Changing a nanobody interface with cytidine deaminase

The target was cytidine deaminase from Bacteriovoracales, possibly one domain of the protein: MKEPVSDIVQKAFKLAQKARENAYADYSKVKVGAAMKAKGSDELFYGANVEVVVNGASVCAERSAVSGMVTGLGGKPELEFVVVCSNTKPALYPCGVCLQVMSEFCSPELDIYIANKDEILEKVKFKDLMPNQYSELPKVLDE

The starting binder was a nanobody, numbered here sequentially along its chain, like the target: EVQLVESGGGLVQAGGSLRLSCVASGISISNNQLAWYRQPPGNERDWVATIMGNVTNYADSVKGRFTVSRDNAKNTLYLQMNSLEPEDTATYYCWDRDSNIWGQGTLVTVSS

All structures and binding effects described here were computed, and none was measured.

The first mutant, M52→F/S99→R, was compared with the starting nanobody as the baseline. M52 in CDR2 lay against target Y93, L99 and L129, while S99 in CDR3 made no lasting contact. The pair was predicted to be severely damaging, and no reliable complex emerged. A rigid ring may have fitted poorly where flexible methionine had been, although the arginine could also have contributed.

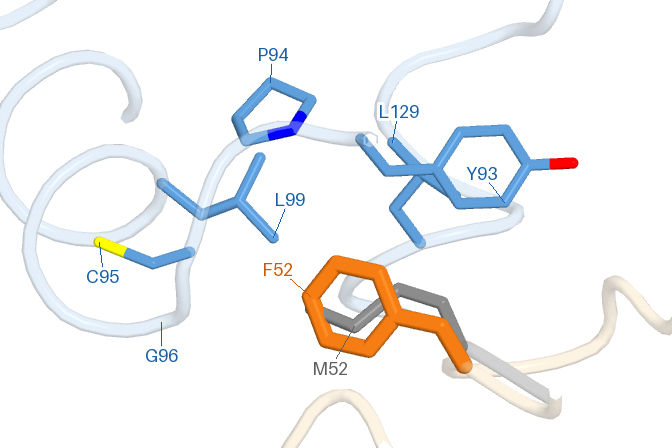
M52→F near target Y93, L99 and L129, with the old side chain gray, the new one orange and target residues blue. Only one of the repeated predictions is pictured each time, with dashes for its possible hydrogen bonds; some don't hold up in repeat predictions, and the text doesn't count them.

R97→V/D98→V altered neighboring CDR3 residues. R97 had touched target L92 and C95, and D98 had touched C95 while hydrogen-bonding to the target's G96 backbone. Computed binding went down, and the pose became uncertain. Valine is short and has no side-chain hydrogen-bonding group, so it probably could not replace the reach of one residue or the polarity of the other.

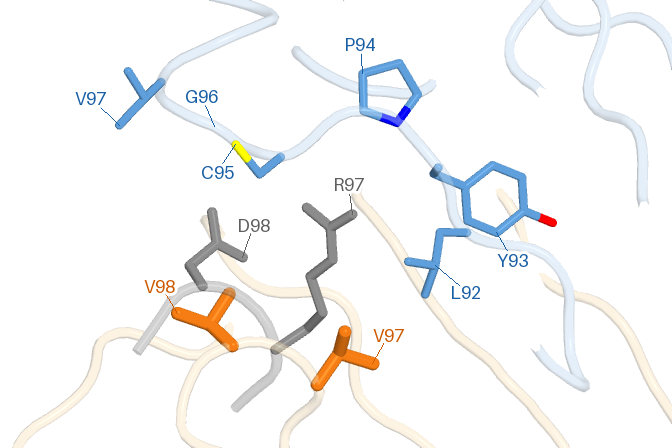
R97→V/D98→V beside target L92, C95 and G96.

Q33→L/M52→V changed two residues that met target Y93. Q33 in CDR1 rested against it and hydrogen-bonded to its backbone, while M52 also reached target L99 and L129. The predicted effect was strongly negative, with no dependable pose. Leucine's side chain could not supply the glutamine's hydrogen bond, a plausible cost that was not separated from the effect of valine.

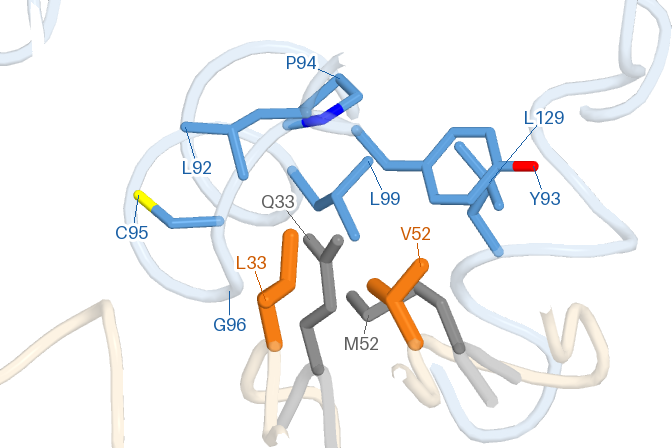
Q33→L/M52→V around target Y93, L99 and L129.

In Q33→K/G53→A, the glutamine bonded to target Y93 was replaced along with a CDR2 glycine that only grazed target D128, L129 and P131. This mutant was computed to be highly unfavorable and could not be placed with confidence. Lysine may have been a poor substitute for a neutral amide, or alanine may have restricted a backbone shape available to glycine.

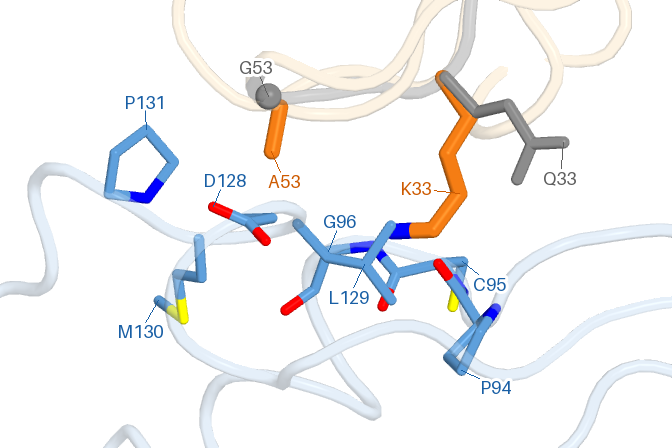
Q33→K/G53→A overlaid on the baseline pose, near target P94, D128, L129 and P131.

N57→R/S99→N replaced a CDR2 asparagine that just reached target Y93 and E122, together with the serine that had no stable partner. The mutant was predicted to be advantageous and became the baseline. R57 hydrogen-bonded to Y93 and formed a salt bridge with E122, and binder W95 gained contact with target L92. Since N99 still made no lasting contact, the arginine's length and positive charge were the likelier explanation.

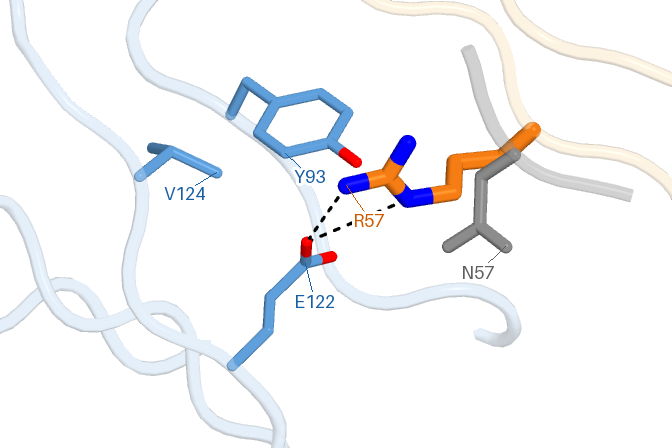
N57→R beside target Y93, E122 and V124.

G53→E/N100→G changed two lightly engaged residues: G53 near target D128, L129 and P131, and N100 of CDR3 near target S28. Computed binding fell sharply, leaving no trustworthy pose. Glutamate may have been repelled by D128, and the new glycine may have loosened CDR3.

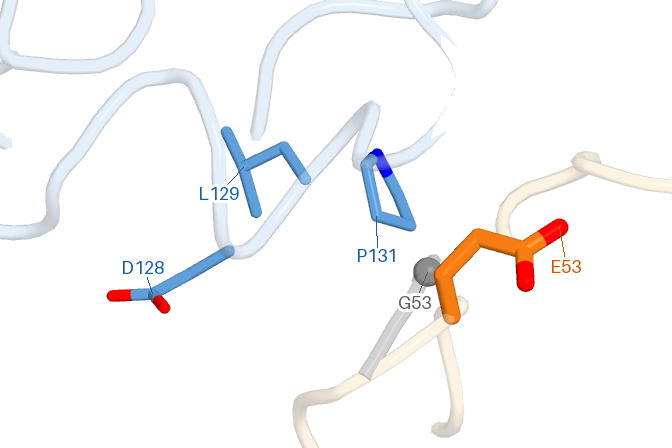
G53→E near target D128, L129 and P131.

G53→S/D98→G put a small polar side chain at the glycine near target D128 and removed the aspartate that met target C95 and the G96 backbone. The predicted effect was large and negative, and the complex was poorly defined. Losing the aspartate's hydrogen bond was a possible cause, but so was losing the glycine's backbone freedom.

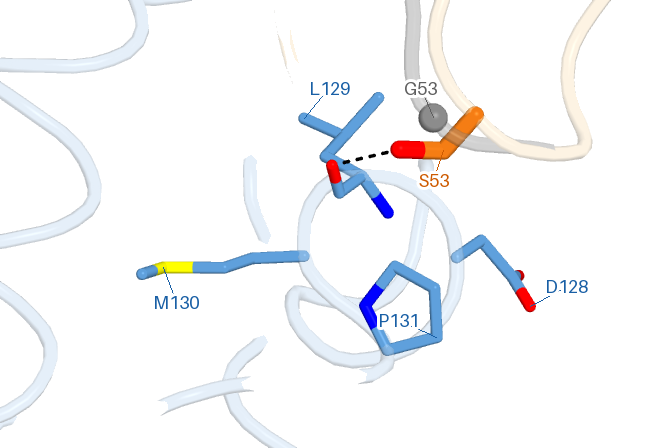
G53→S beside target D128, L129, M130 and P131.

N54→R/R97→Y involved both CDR2 and CDR3. N54 had shared a backbone-to-backbone hydrogen bond with target D128 and touched P131. In this baseline, R97 lay against target L92 and C95 and hydrogen-bonded to the Y93 backbone. The pair was computed to be favorable, and both changes were carried forward. R54 kept the backbone bond while its side chain leaned against D128 and formed a salt bridge with it. Y97 retained L92 and C95 without the bond to Y93, and binder M52 gained contact with C95. Charge pairing and an aromatic ring against a nonpolar patch could both have helped.

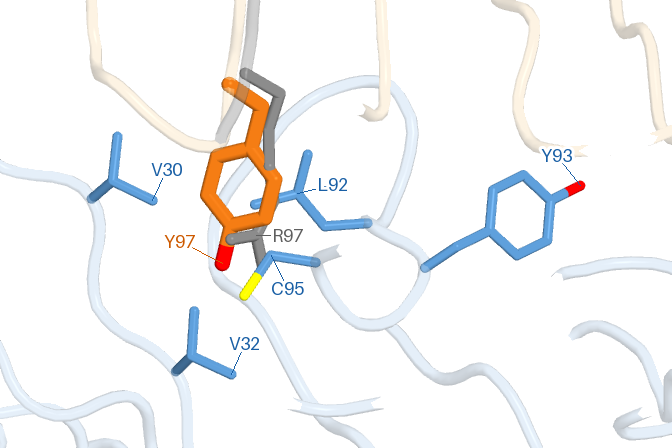
R97→Y among target V30, V32, L92, Y93 and C95.

S28→T/M52→L combined two conservative changes. Binder S28 in CDR1 had no persistent contact, whereas M52 now touched target Y93, C95, L99 and L129. The combination was predicted to be damaging. T28 remained unengaged, L52 kept the methionine's partners except C95, and binder T50 lost contact with Y93. Branched leucine may have fitted this surface less well than methionine.

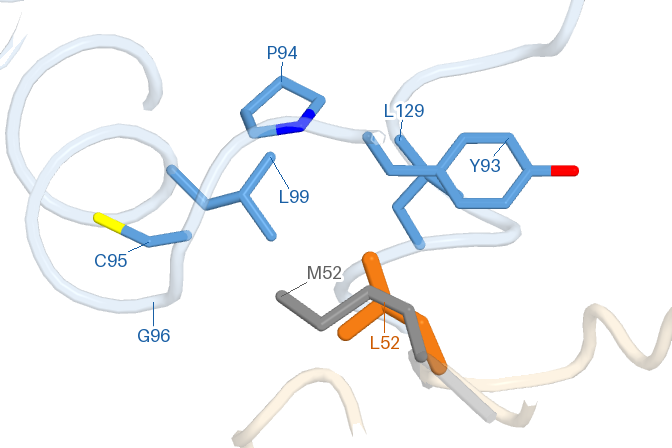
M52→L near target Y93, C95, L99 and L129.

M52→A/V55→L shortened one CDR2 side chain and lengthened another. M52 spanned target Y93, C95, L99 and L129, and V55 met Y93, D128 and L129. Computed binding went up, making this mutant the baseline. A52 touched only Y93, while L55 kept the valine's partners and also reached target V124. Binder T50 again lost Y93, so that loss did not by itself decide the outcome. Alanine may have left room for leucine to settle against the hydrophobic surface, but neither change was tested alone.

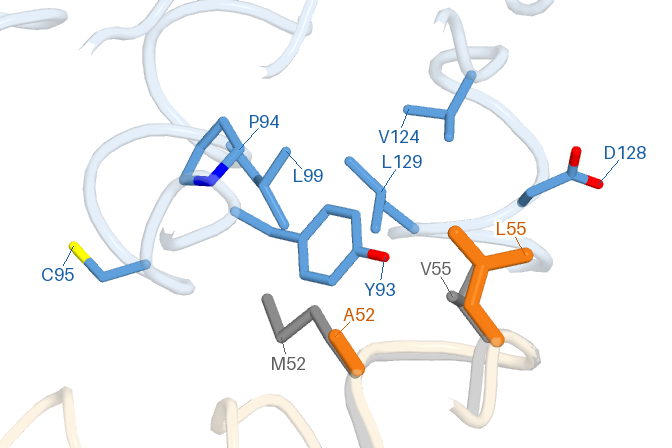
M52→A/V55→L around target Y93, L99, V124, D128 and L129.

R57→L/Y97→R replaced the arginine bonded to target Y93 and E122, and restored the original residue where tyrosine covered target L92 and C95. The mutant was predicted to be very damaging. L57 touched Y93 but could form neither the hydrogen bond nor the salt bridge. R97 kept L92 and C95 and regained its bond to the Y93 backbone, while framework Y37 lost a hydrogen bond to the target's K89 backbone. These lost polar interactions probably outweighed the one recovered.

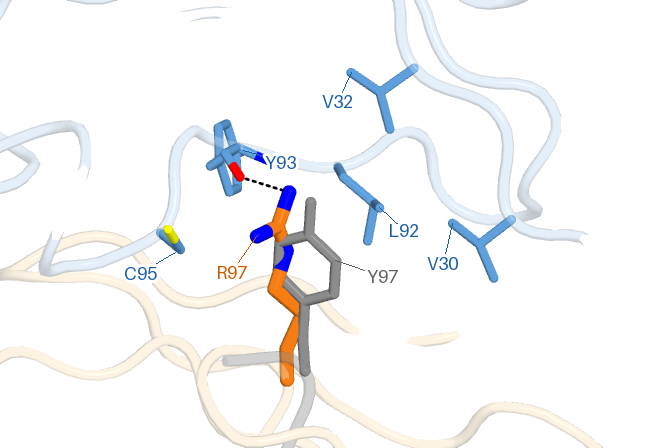
Y97→R beside target L92, Y93 and C95.

R54→K/Y97→R paired the same reversion at target L92 and C95 with a change to the arginine that bridged to target D128. The predicted effect was negative. K54 kept the backbone bond and touched D128 and P131, but formed no salt bridge, so positive charge alone apparently did not ensure one. R97 again bonded to the Y93 backbone, and binder Y37 again lost its bond to K89. The milder decline than in the preceding mutant suggested that R57→L cost more than R54→K.

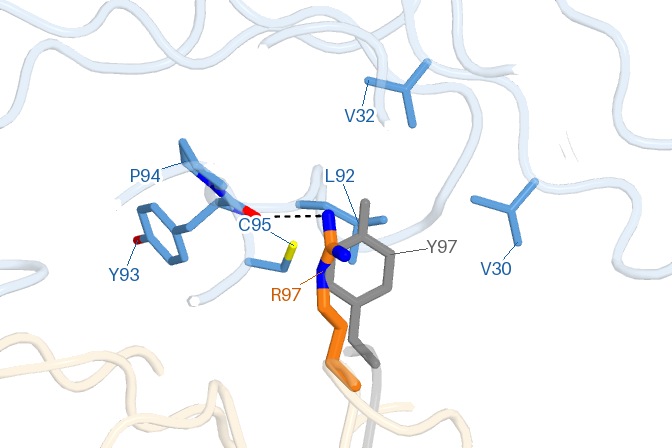
Y97→R with target V30, L92, Y93, P94 and C95.

G53→F/Y97→W introduced large rings at the glycine skirting target D128, L129 and P131 and at the tyrosine on target L92 and C95. It was computed to be unfavorable. F53 lay along D128, L129, M130 and P131. W97 kept the tyrosine's partners, reached target V30 and bonded to the Y93 backbone, and binder N31 met P131. These added contacts did not explain the decline. Because phenylalanine could be accommodated, lack of space seemed a weaker explanation for the position 53 results than a backbone preference for glycine.

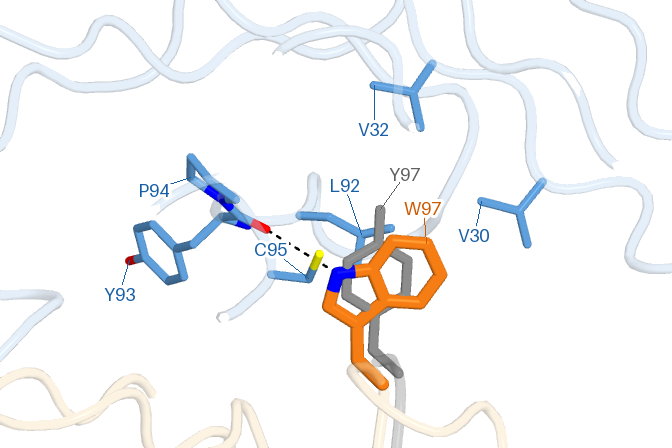
Y97→W among target V30, V32, L92, Y93 and C95.

A52→S/L55→G changed the alanine touching target Y93 and the leucine contacting Y93, V124, D128 and L129. Computed binding dropped steeply, and no convincing pose remained. Removing the leucine side chain probably left the hydrophobic patch uncovered, and serine added polarity beside it.

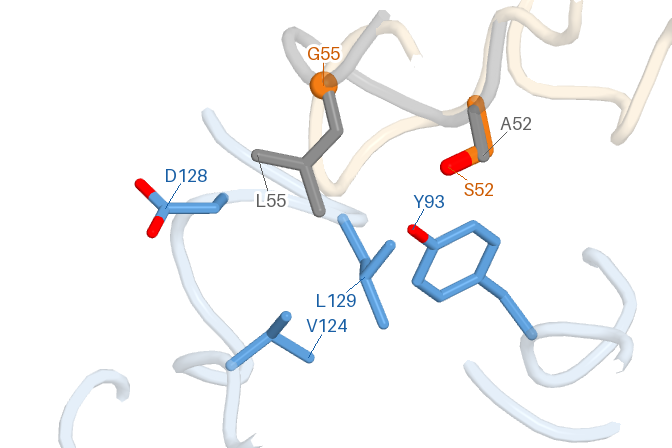
A52→S/L55→G overlaid on the baseline pose, with target Y93, V124, D128 and L129.

L55→M/D98→N made subtler changes to the leucine on that patch and to the aspartate at target C95 and G96. The predicted effect was strongly negative. M55 retained all the leucine's partners, whereas N98 kept C95 but lost the hydrogen bond to G96. Binder R54 gained contact with target P131, and R57 touched target P90 and bonded to the A91 backbone. The lost bond was the clearest suspect, since a carboxylate can accept a backbone hydrogen bond more strongly than an amide, though methionine could have shared responsibility.

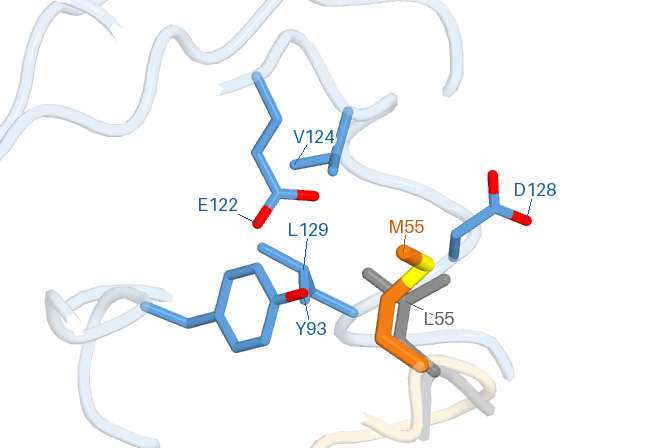
L55→M beside target Y93, V124, D128 and L129.

A52→N/R57→W replaced the alanine against target Y93 and the arginine linking Y93 with E122. The pair was computed to be highly unfavorable, and its placement was unreliable. Tryptophan, like leucine before it, could not form the salt bridge, and polar asparagine may have suited the nonpolar surroundings of position 52 poorly.

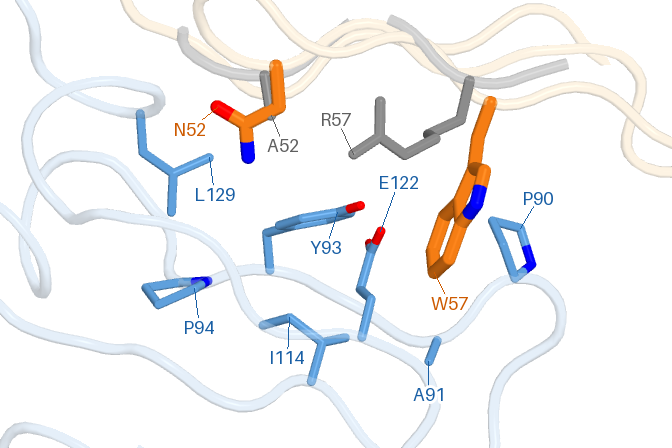
A52→N/R57→W near target P90, Y93, E122 and L129.

L55→K/N100→K placed lysines at the leucine contacting target Y93, V124, D128 and L129 and at the asparagine brushing target S28. Computed binding declined. K55 kept those partners and added a salt bridge to target E122, K100 touched target S28 and V30, and binder R57 came to rest against Y93. The contacts alone did not account for the result, although bringing a charge onto a largely hydrophobic patch may have cost more than the salt bridge returned.

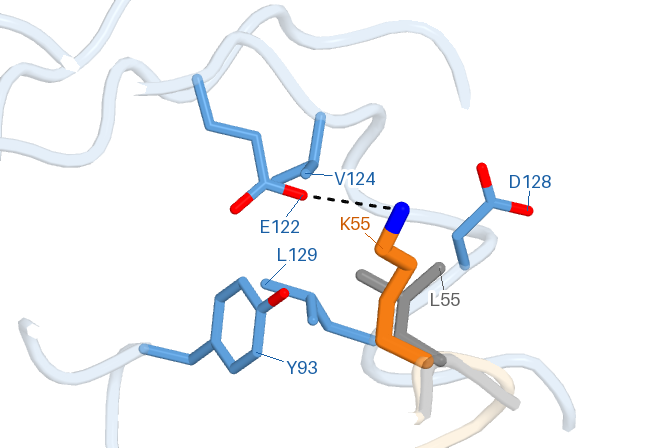
L55→K near target Y93, E122, V124, D128 and L129.

The best design overall carried M52→A/N54→R/V55→L/N57→R/R97→Y/S99→N. Its predicted binding was far better than that of the starting nanobody, and its interface was modelled with confidence.

Its sequence was: EVQLVESGGGLVQAGGSLRLSCVASGISISNNQLAWYRQPPGNERDWVATIAGRLTRYADSVKGRFTVSRDNAKNTLYLQMNSLEPEDTATYYCWDYDNNIWGQGTLVTVSS

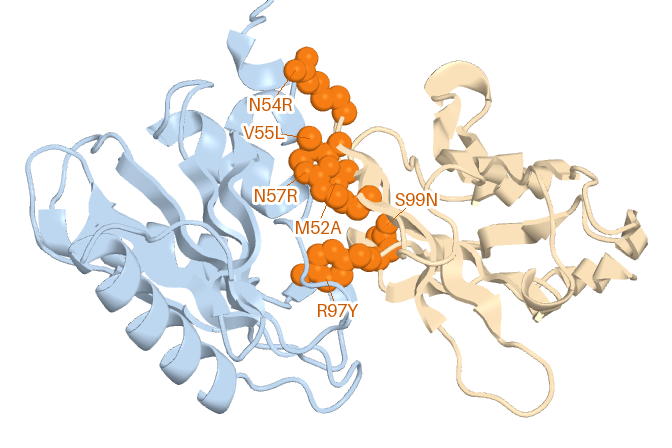
The final complex, with the target pale blue, the binder pale orange and the side chains that differ from the start as orange spheres.

The predictions favored a binder that surrounded target Y93, covered the nonpolar surface nearby and paired with the acidic residues at its edges. In CDR2, this meant leucine at 55 against target Y93, V124 and L129, accompanied by a small alanine at 52, with arginines at 54 and 57 reaching target D128 and E122. In CDR3, it meant tyrosine at 97 over target L92 and C95, with W95 also on L92. Binder Q33, D98 and Y37 supplied hydrogen bonds to the target backbone at Y93, G96 and K89, respectively, and framework W47 rested on target P90.

Because changes came in pairs, these preferences remained inferences. The predictions argued against replacing binder Q33, G53 or D98, against giving up either arginine's salt bridge, and against putting glycine or a charge at 55. Additional contacts did not reliably raise computed binding, and the favored designs were those that kept the core backbone hydrogen bonds while matching nonpolar and charged side chains to the target.